The target is a death domain-containing protein from the archaeal family Haloarculaceae, and the sequence used here may be only one domain of it. The binder is a 120-residue nanobody (VHH).

Target: MDPLTPFDDDLIEQAAAEAGLDAVTLRERLVDHHDHAATTPGIDELVMEWRRFLPYEPLVERTADAYLLAVESSIWTEFGQQLSLSDTELRAIKSVHDAQARRVVDGSNFDGYDAMVLRR

Starting nanobody: QVQLQESGGGLVQPGGSLRLSCAASGLTDGIYVMSWYRQAPGKERELVATTLNYGGPTQYADSVKGRFTISRDNAKNTVSLQMNSLKPEDTAVYYCNLEHRRGGYEEDYWGQGTQVTVSS

Predicted starting complex, target first:
């Protein structure tokens, strides 16, 4: 089961180039984020609890492969801290998620929140 | 038998700071919503700050945004509230609350409270 299934390779390559990161490194950081989200409590449970906890609807779209989520920037910041990401790495990961989400749905669906894509 | 123990309350002058702590024992596996509430004399208990024990979102009452910060140490099962720029209207008993969420089953636990008094 490939954690990167929801992401197009060209978007990952483009984000790595724009950030000055090696593409292999960016792929590893994307997997790190997915694995962190999946380990405790698991992605389905995490999405369900975010939908219950947040004062807005975070689930923008559900595809066969992914949940597309609208999240506050503080959620991304916390993942970055938990994974010890540099600012450059965090921005690059976020840009891949945003670009991929916008290939699936119109960007107005995120209503000023950050996009996050979690494999289902 | 989950037990919550608050500490860190006290008397402080306006503009001062306090850090409240809540230690939880007896936790089982799962997702917990961890919150601080406060109750001033003659008023209803109100939510101050809240977070999940996993996956990071936080929320604050409008009256404390920018002044209070909730944080957690999952290794010690502790949630803290850093309170800066304290005002007389922050005077209240502060309660730690923990809500265990698991597949439609919810349990709700409260600490005994800690007094915060802000006066000149």
């Amino acid at each position: 089961m490939d954690p990167l299934t929801p992401f197009d390779d060209d978007l990952i390559e483009q984000a790595a180039a724009e950030a000055g990161l090696d593409a292999v490194t960016l792929r590893e950081r994307l997997v790190d984020h997915h694995d962190h989200a999946a380990t405790t409590p698991g992605i389905d449970e995490l999405v369900m609890e975010w939908r219950r906890f947040l004062p807005y609807e975070p689930l923008v779209e559900r595809t066969a492969d992914a949940y597309l989520l609208a999240v506050e920037s503080s959620i991304w910041t916390e993942f970055g801290q938990q994974l010890s990401l540099s600012d450059t790495e965090l921005r690059a990961i976020k840009s891949v998620h945003d670009a991929q989400a916008r290939r699936v749905v119109d960007g107005s669906n995120f209503d000023g929140y950050d996009a996050m894509v979690l494999r289902r | 038998q989950v037990q919550l123990q608050e500490s860190g309350g006290g008397l402080v002058q306006p503009g001062g700071s306090l850090r409240l702590s809540c230690a939880a024992s007896g936790l089982t596996d799962g997702i917990y919503v961890m919150s601080w509430y406060r109750q001033a004399p003659g008023k209803e208990r109100e939510l101050v700050a809240t977070t999940l024990n996993y996956g990071g979102p936080t929320q604050y009452a409008d009256s404390v945004k920018g002044r209070f910060t909730i944080s957690r140490d999952n290794a010690k099962n502790t949630v803290s509230l850093q309170m800066n720029s304290l005002k007389p209207e922050d005077t209240a008993v502060y309660y730690c609350n923990l809500e265990h969420r698991r597949g439609g089953y919810e349990e709700d636990y409260w600490g005994q409270g800690t007094q915060v008094t802000v006066s000149s």

The site comprises target residues H36, A37, E45, L46, E49, W50, R52, F53, S74, I75, E78, F79 and Q82 in helices, and T39, T40, P41, L54 and P55 in loops. Numbering runs sequentially along each chain and follows no antibody scheme.

All structures and effects described here are computed predictions for the binding interface, not measurements. Each candidate mutates the working design, the best nanobody so far, and is compared with it. At first this is the starting nanobody, which has no reliably modelled position on the target.

## Candidate 1: Y54N, G55D

With Y54N and G55D in CDR2, predicted binding is reduced. An aromatic ring gives way to a small amide, and a flexible glycine to an acid. Neither version docks reliably, so contacts cannot explain the difference.

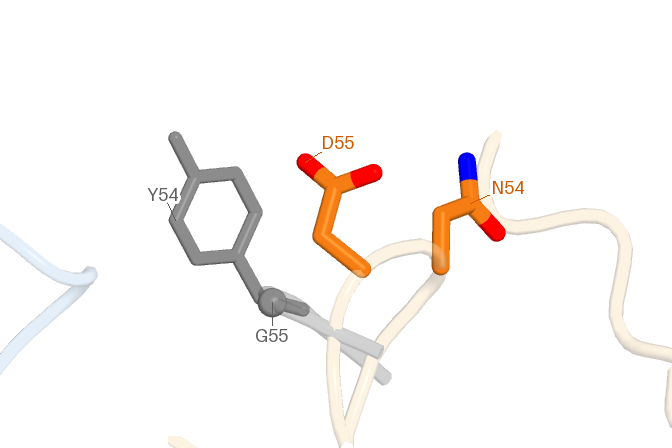
Y54N and G55D, with the old binder overlaid on the new pose, old side chains gray and new ones orange; target residues, otherwise blue, are too distant to appear. The close-ups each come from a single predicted structure, whose polar contacts are dashed; the description keeps to bonds found in a majority of the models.

## Candidate 2: L52K, Q59M

The CDR2 mutations L52K and Q59M are predicted to be harmful. They add a positive charge at one position and remove a hydrogen-bonding amide at the other. The pose remains uncertain, and both are dropped.

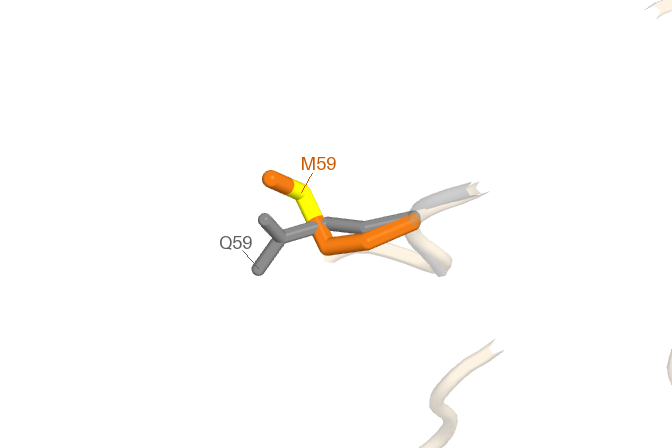
Q59M, with the old binder overlaid on the new pose and no target residue near enough to draw.

## Candidate 3: T50M, T51V

T50M and T51V, neighbours in CDR2, make the modelled interaction weaker. Both threonines lose their hydroxyls, but the more hydrophobic loop still finds no dependable placement.

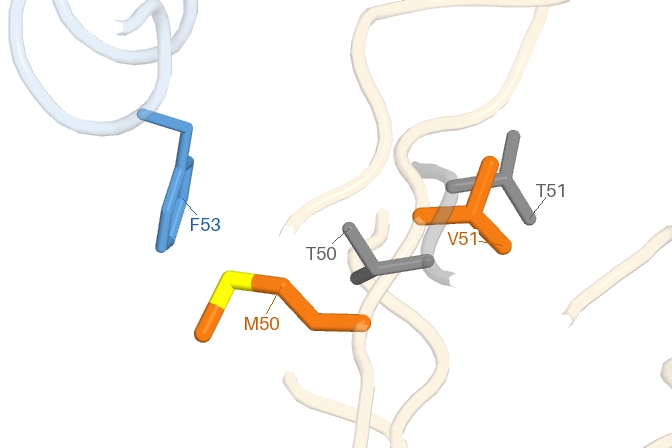
T50M and T51V with target F53.

## Candidate 4: L52I, G55K

Carrying L52I and G55K in CDR2, the nanobody is predicted to bind more weakly. Isoleucine branches closer to the backbone than leucine, and lysine adds length and charge. Without a trustworthy pose, the cause stays open.

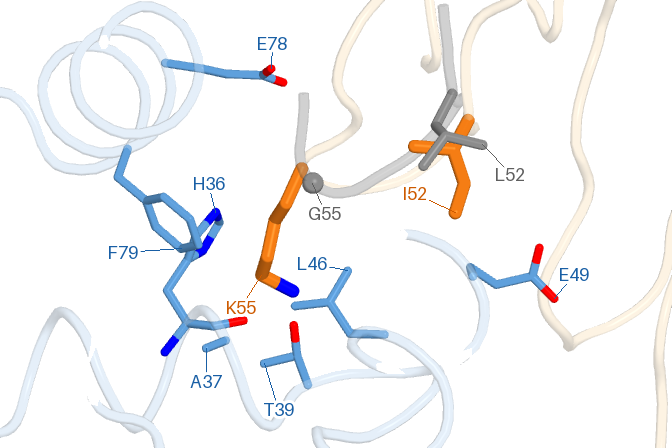
G55K and L52I with target H36, A37, T39, L46, E49, E78 and F79.

## Candidate 5: T50I, T58L

For T50I and T58L in CDR2, the predicted effect is negative. Replacing these threonines with larger aliphatic residues yields no credible interface to interpret.

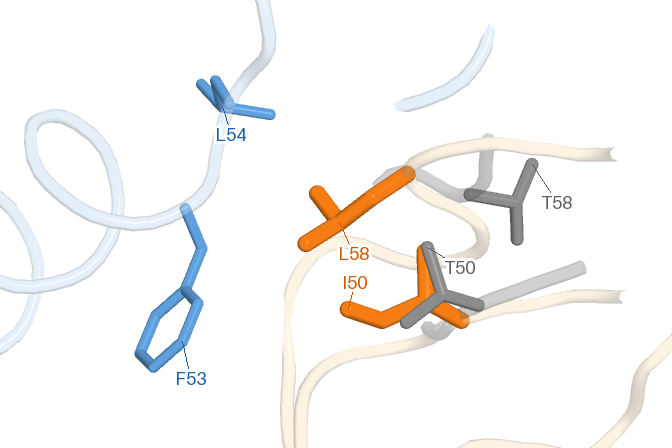
T58L and T50I with target F53 and L54.

## Candidate 6: G55R, T58V

Predicted binding is reduced by G55R and T58V, both in CDR2. The first adds a bulky cation, while the second swaps a hydroxyl for a methyl. The placement is again unresolved, and the starting nanobody remains the working design.

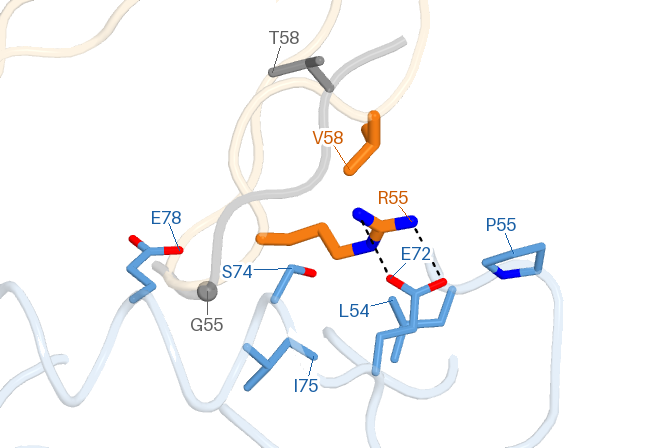
G55R and T58V, with the old binder overlaid on the new pose, near target L54, P55, E72, S74, I75 and E78.

## Candidate 7: P57A, R102S

With P57A in CDR2 and R102S in CDR3, predicted binding is improved. A credible pose now emerges. Binder A57 rests against the hydrophobic target residues F53 and I75, while binder S102 only grazes target E45.

Alanine frees the backbone from proline's ring, and serine removes a long charged side chain. Either could matter, and there are no earlier contacts for comparison. Both mutations enter the working design.

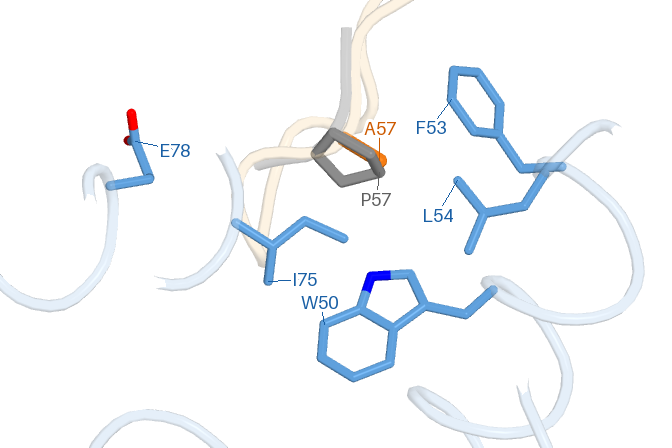
P57A with target W50, F53, L54, I75 and E78.

## Candidate 8: A57Y, T58N

The modelled interaction gets weaker with A57Y and T58N in CDR2. In the working design, A57 lies against target F53 and I75, and T58 brushes target F53 and E72. The candidate loses that defined pose. Tyrosine may be too large for the space, though the asparagine could also contribute.

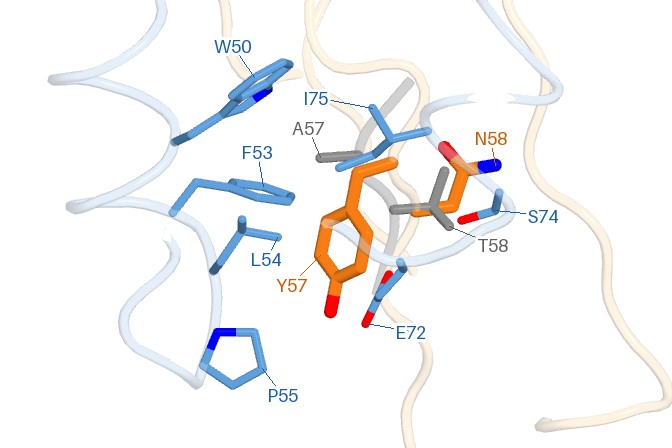
A57Y and T58N, overlaid on the earlier design's pose, with target W50, F53, L54, P55, E72, S74 and I75.

## Candidate 9: G56Y, E106L

G56Y in CDR2 and E106L in CDR3 are predicted to be very harmful. Binder G56 lies just within reach of target S74, I75 and E78, and binder E106 forms a salt bridge with target R52. No reliable pose survives. A ring may crowd the glycine's position, and leucine cannot pair with a charge, so either could be responsible.

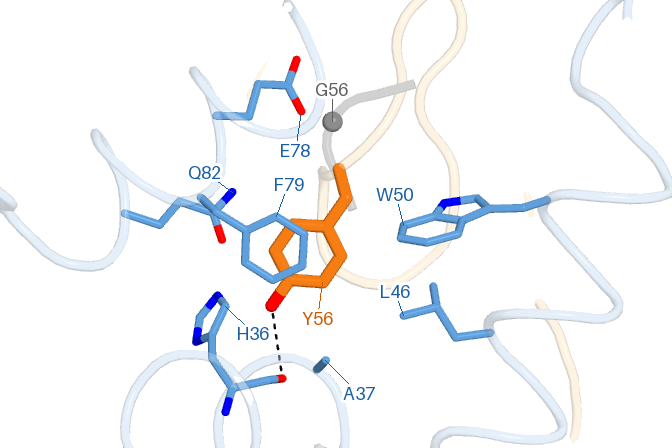
G56Y with target H36, A37, L46, W50, E78, F79 and Q82.

## Candidate 10: G30S, Y54M, R101Y

With one mutation in each CDR, G30S, Y54M and R101Y, the nanobody is predicted to bind more weakly. Beforehand, G30 skims target T40. Binder Y54 packs against target H36, A37 and L46 and hydrogen-bonds to the backbone of the first two. Binder R101 makes a salt bridge with target E49, although it also lies against the like-charged target R52.

The new pose is uncertain. Losing the salt bridge is a plausible cost, but the three changes cannot be separated.

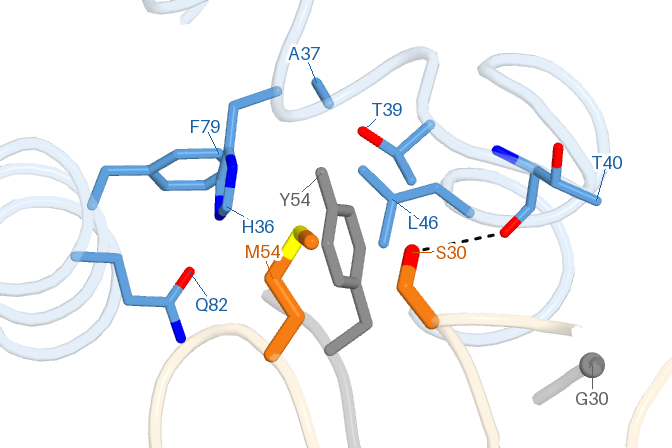
Y54M and G30S with target H36, A37, T39, T40, L46, F79 and Q82.

## Candidate 11: Y54F, Y105T

Y54F in CDR2 and Y105T in CDR3 make the modelled interaction stronger. Binder F54 gives up the tyrosine's hydrogen bonds but keeps its packing with target H36, A37 and L46, and it now reaches target F79. The backbones of binder G55 and G56 gain hydrogen bonds to target E78, while A57 loses contact with target I75.

A nonpolar side chain may settle better between the target's L46 and F79. Binder position 105 makes no consistent contact before or after, but an indirect effect is possible. Both mutations are carried forward.

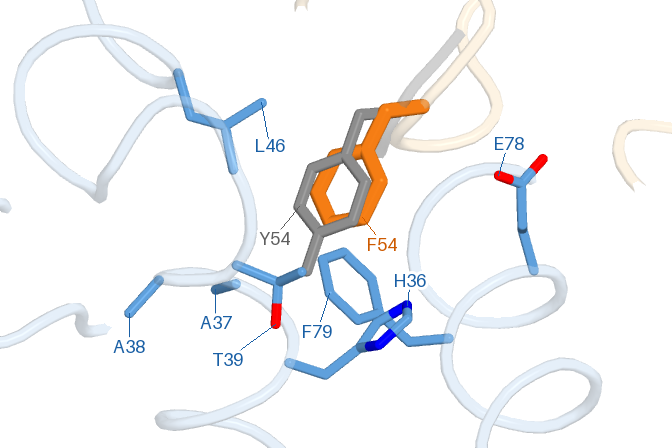
Y54F with target H36, A37, A38, T39, L46, E78 and F79.

## Candidate 12: A57P, H100L

The predicted effect of A57P in CDR2 and H100L in CDR3 is negative. Where alanine touches only target F53, the restored proline also reaches target L54 and I75. However, the backbone hydrogen bond from binder G55 to target E78 disappears. Binder position 100 has no lasting target contact in either form. The contacts point both ways and do not settle which mutation is costly, and neither is kept.

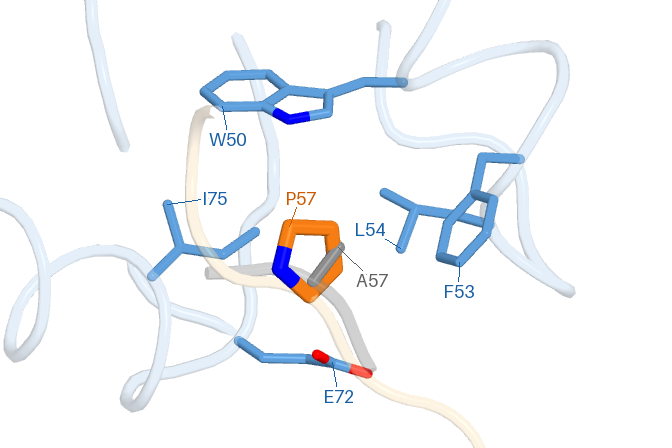
A57P with target W50, F53, L54, E72 and I75.

## Candidate 13: T50D, R101D

Predicted binding is sharply reduced by T50D in CDR2 and R101D in CDR3. Binder T50 had packed against target F53, and R101 had paired with target E49. Neither contact can be assigned in the now uncertain pose. One aspartate would put charge against an aromatic face and the other would confront a glutamate, both likely unfavorable.

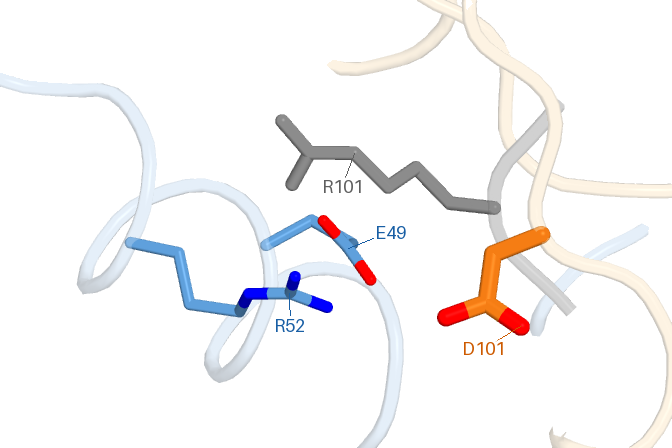
R101D, overlaid on the earlier design's pose, with target E49 and R52.

## Candidate 14: T51D, T58A

With T51D and T58A in CDR2, the modelled interaction gets much weaker. Both threonines only lightly touch target F53, with T58 also near target E72, yet the candidate no longer docks convincingly. Such marginal contacts do not explain so large a loss. The threonines may instead support the loop's shape.

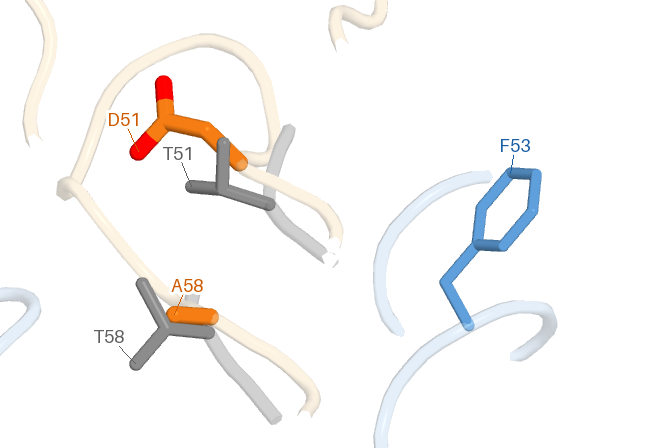
T58A and T51D with target F53.

## Candidate 15: G30D, Q59H, G103Y

G30D, Q59H and G103Y, in CDR1, CDR2 and CDR3 respectively, have a strongly negative predicted effect. Of the original residues, Q59 does most at the interface, hydrogen-bonding to the backbone of target F53 and packing against target F53 and P55. G30 just reaches target T40, and G103 has no stable contact.

The pose becomes unreliable. Histidine may miss glutamine's hydrogen bond, and replacing two glycines may restrict the loops.

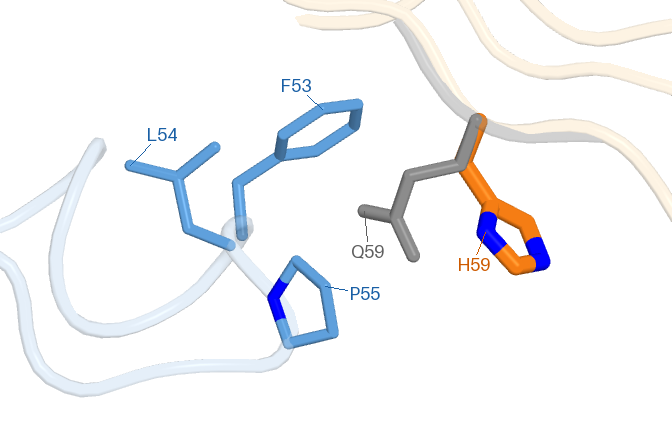
Q59H, overlaid on the earlier design's pose, with target F53, L54 and P55.

## Candidate 16: Q59F, E106Q

Given Q59F in CDR2 and E106Q in CDR3, the nanobody is predicted to bind far more weakly. Again there is no dependable pose. Phenylalanine cannot make the side-chain hydrogen bond to the target F53 backbone, and neutral glutamine cannot form a salt bridge with target R52. Losing either polar contact could account for the drop, so the working design stays as it is.

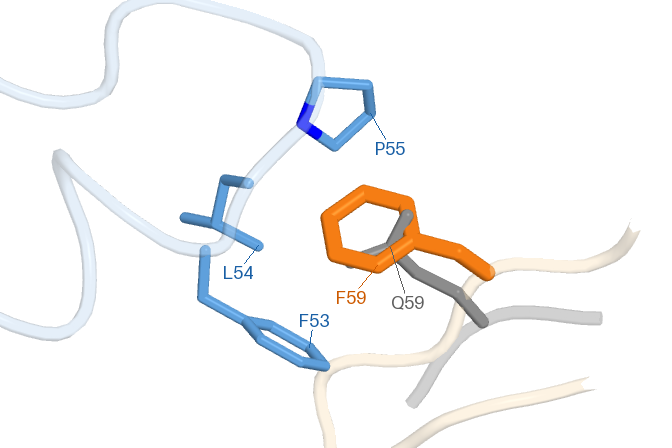
Q59F with target F53, L54 and P55.

## Candidate 17: V33I, F54P, A57P

With V33I in CDR1 and F54P and A57P in CDR2, predicted binding is greatly improved. Binder P54 leaves target H36 and A37, keeps L46 and F79, and adds packing with T39 and a backbone hydrogen bond to W50. Binder P57 extends from target F53 to L54 and I75. I33 only brushes target E49 and F53, whereas valine had packed against F53.

Elsewhere, binder D29 gains hydrogen bonds to target T39 and T40. The G55 and G56 bonds to target E78 are lost, as is the packing of R101 against target R52.

The prolines may stiffen CDR2 in a shape that lets CDR1 engage the target loop. No single mutation can be credited, especially as A57P also appears in candidate 12, where predicted binding is reduced. All three are kept.

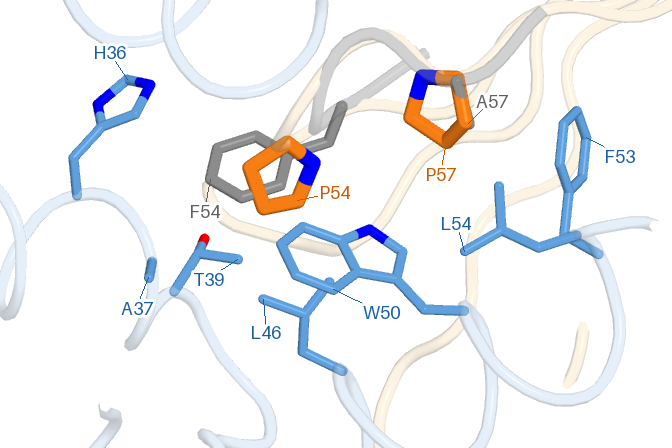
F54P and A57P with target H36, A37, T39, L46, W50, F53 and L54.

## What the predictions favor

Candidate 17 is the best design overall, with a confidently modelled interface and much better predicted binding than the start. Its net mutations are V33I, Y54P, R102S and Y105T, as position 57 has returned to proline.

Final nanobody: QVQLQESGGGLVQPGGSLRLSCAASGLTDGIYIMSWYRQAPGKERELVATTLNPGGPTQYADSVKGRFTISRDNAKNTVSLQMNSLKPEDTAVYYCNLEHRSGGTEEDYWGQGTQVTVSS

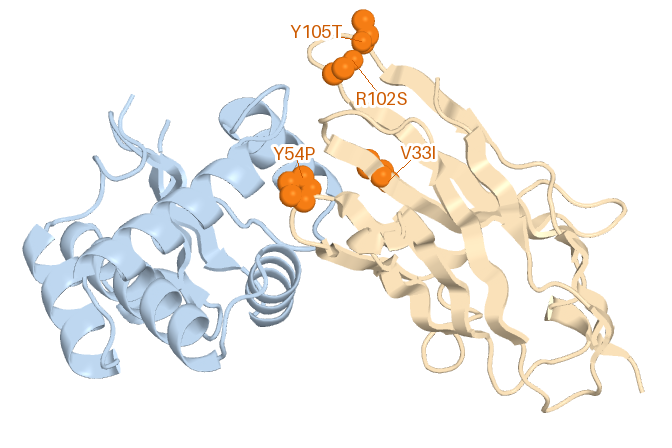
The final complex, with the target pale blue, the binder pale orange and side chains that differ from the start as orange spheres.

The predictions favor compact, largely nonpolar side chains over the target's hydrophobic surface. Target F53 is the hub, contacted by binder T50, L52, P57 and Q59. Binder L52 also covers target E49 and W50, P54 sits against target L46 and F79, and I31 packs against target P41, E45, L46 and E49.

Around this core, the favored design supplies matched polar partners. Binder D29 and the backbones of G30 and I31 hydrogen-bond to the target's T39–T40 loop. Glutamine at binder position 59 bonds to the target F53 backbone, arginine at 101 pairs with target E49, and framework N74 bonds to target Q82. An acid at 106, which pairs with target R52 in earlier working designs, also appears worth keeping.

The changes to avoid, all inferred from combined mutations, are aspartate at binder position 50 or 51, bulky rings at 56, 57 or 59, and loss of the charges at 101 and 106. Hydrogen bonds to target H36, A37 and E78 appear dispensable, since the best predicted binder does without them.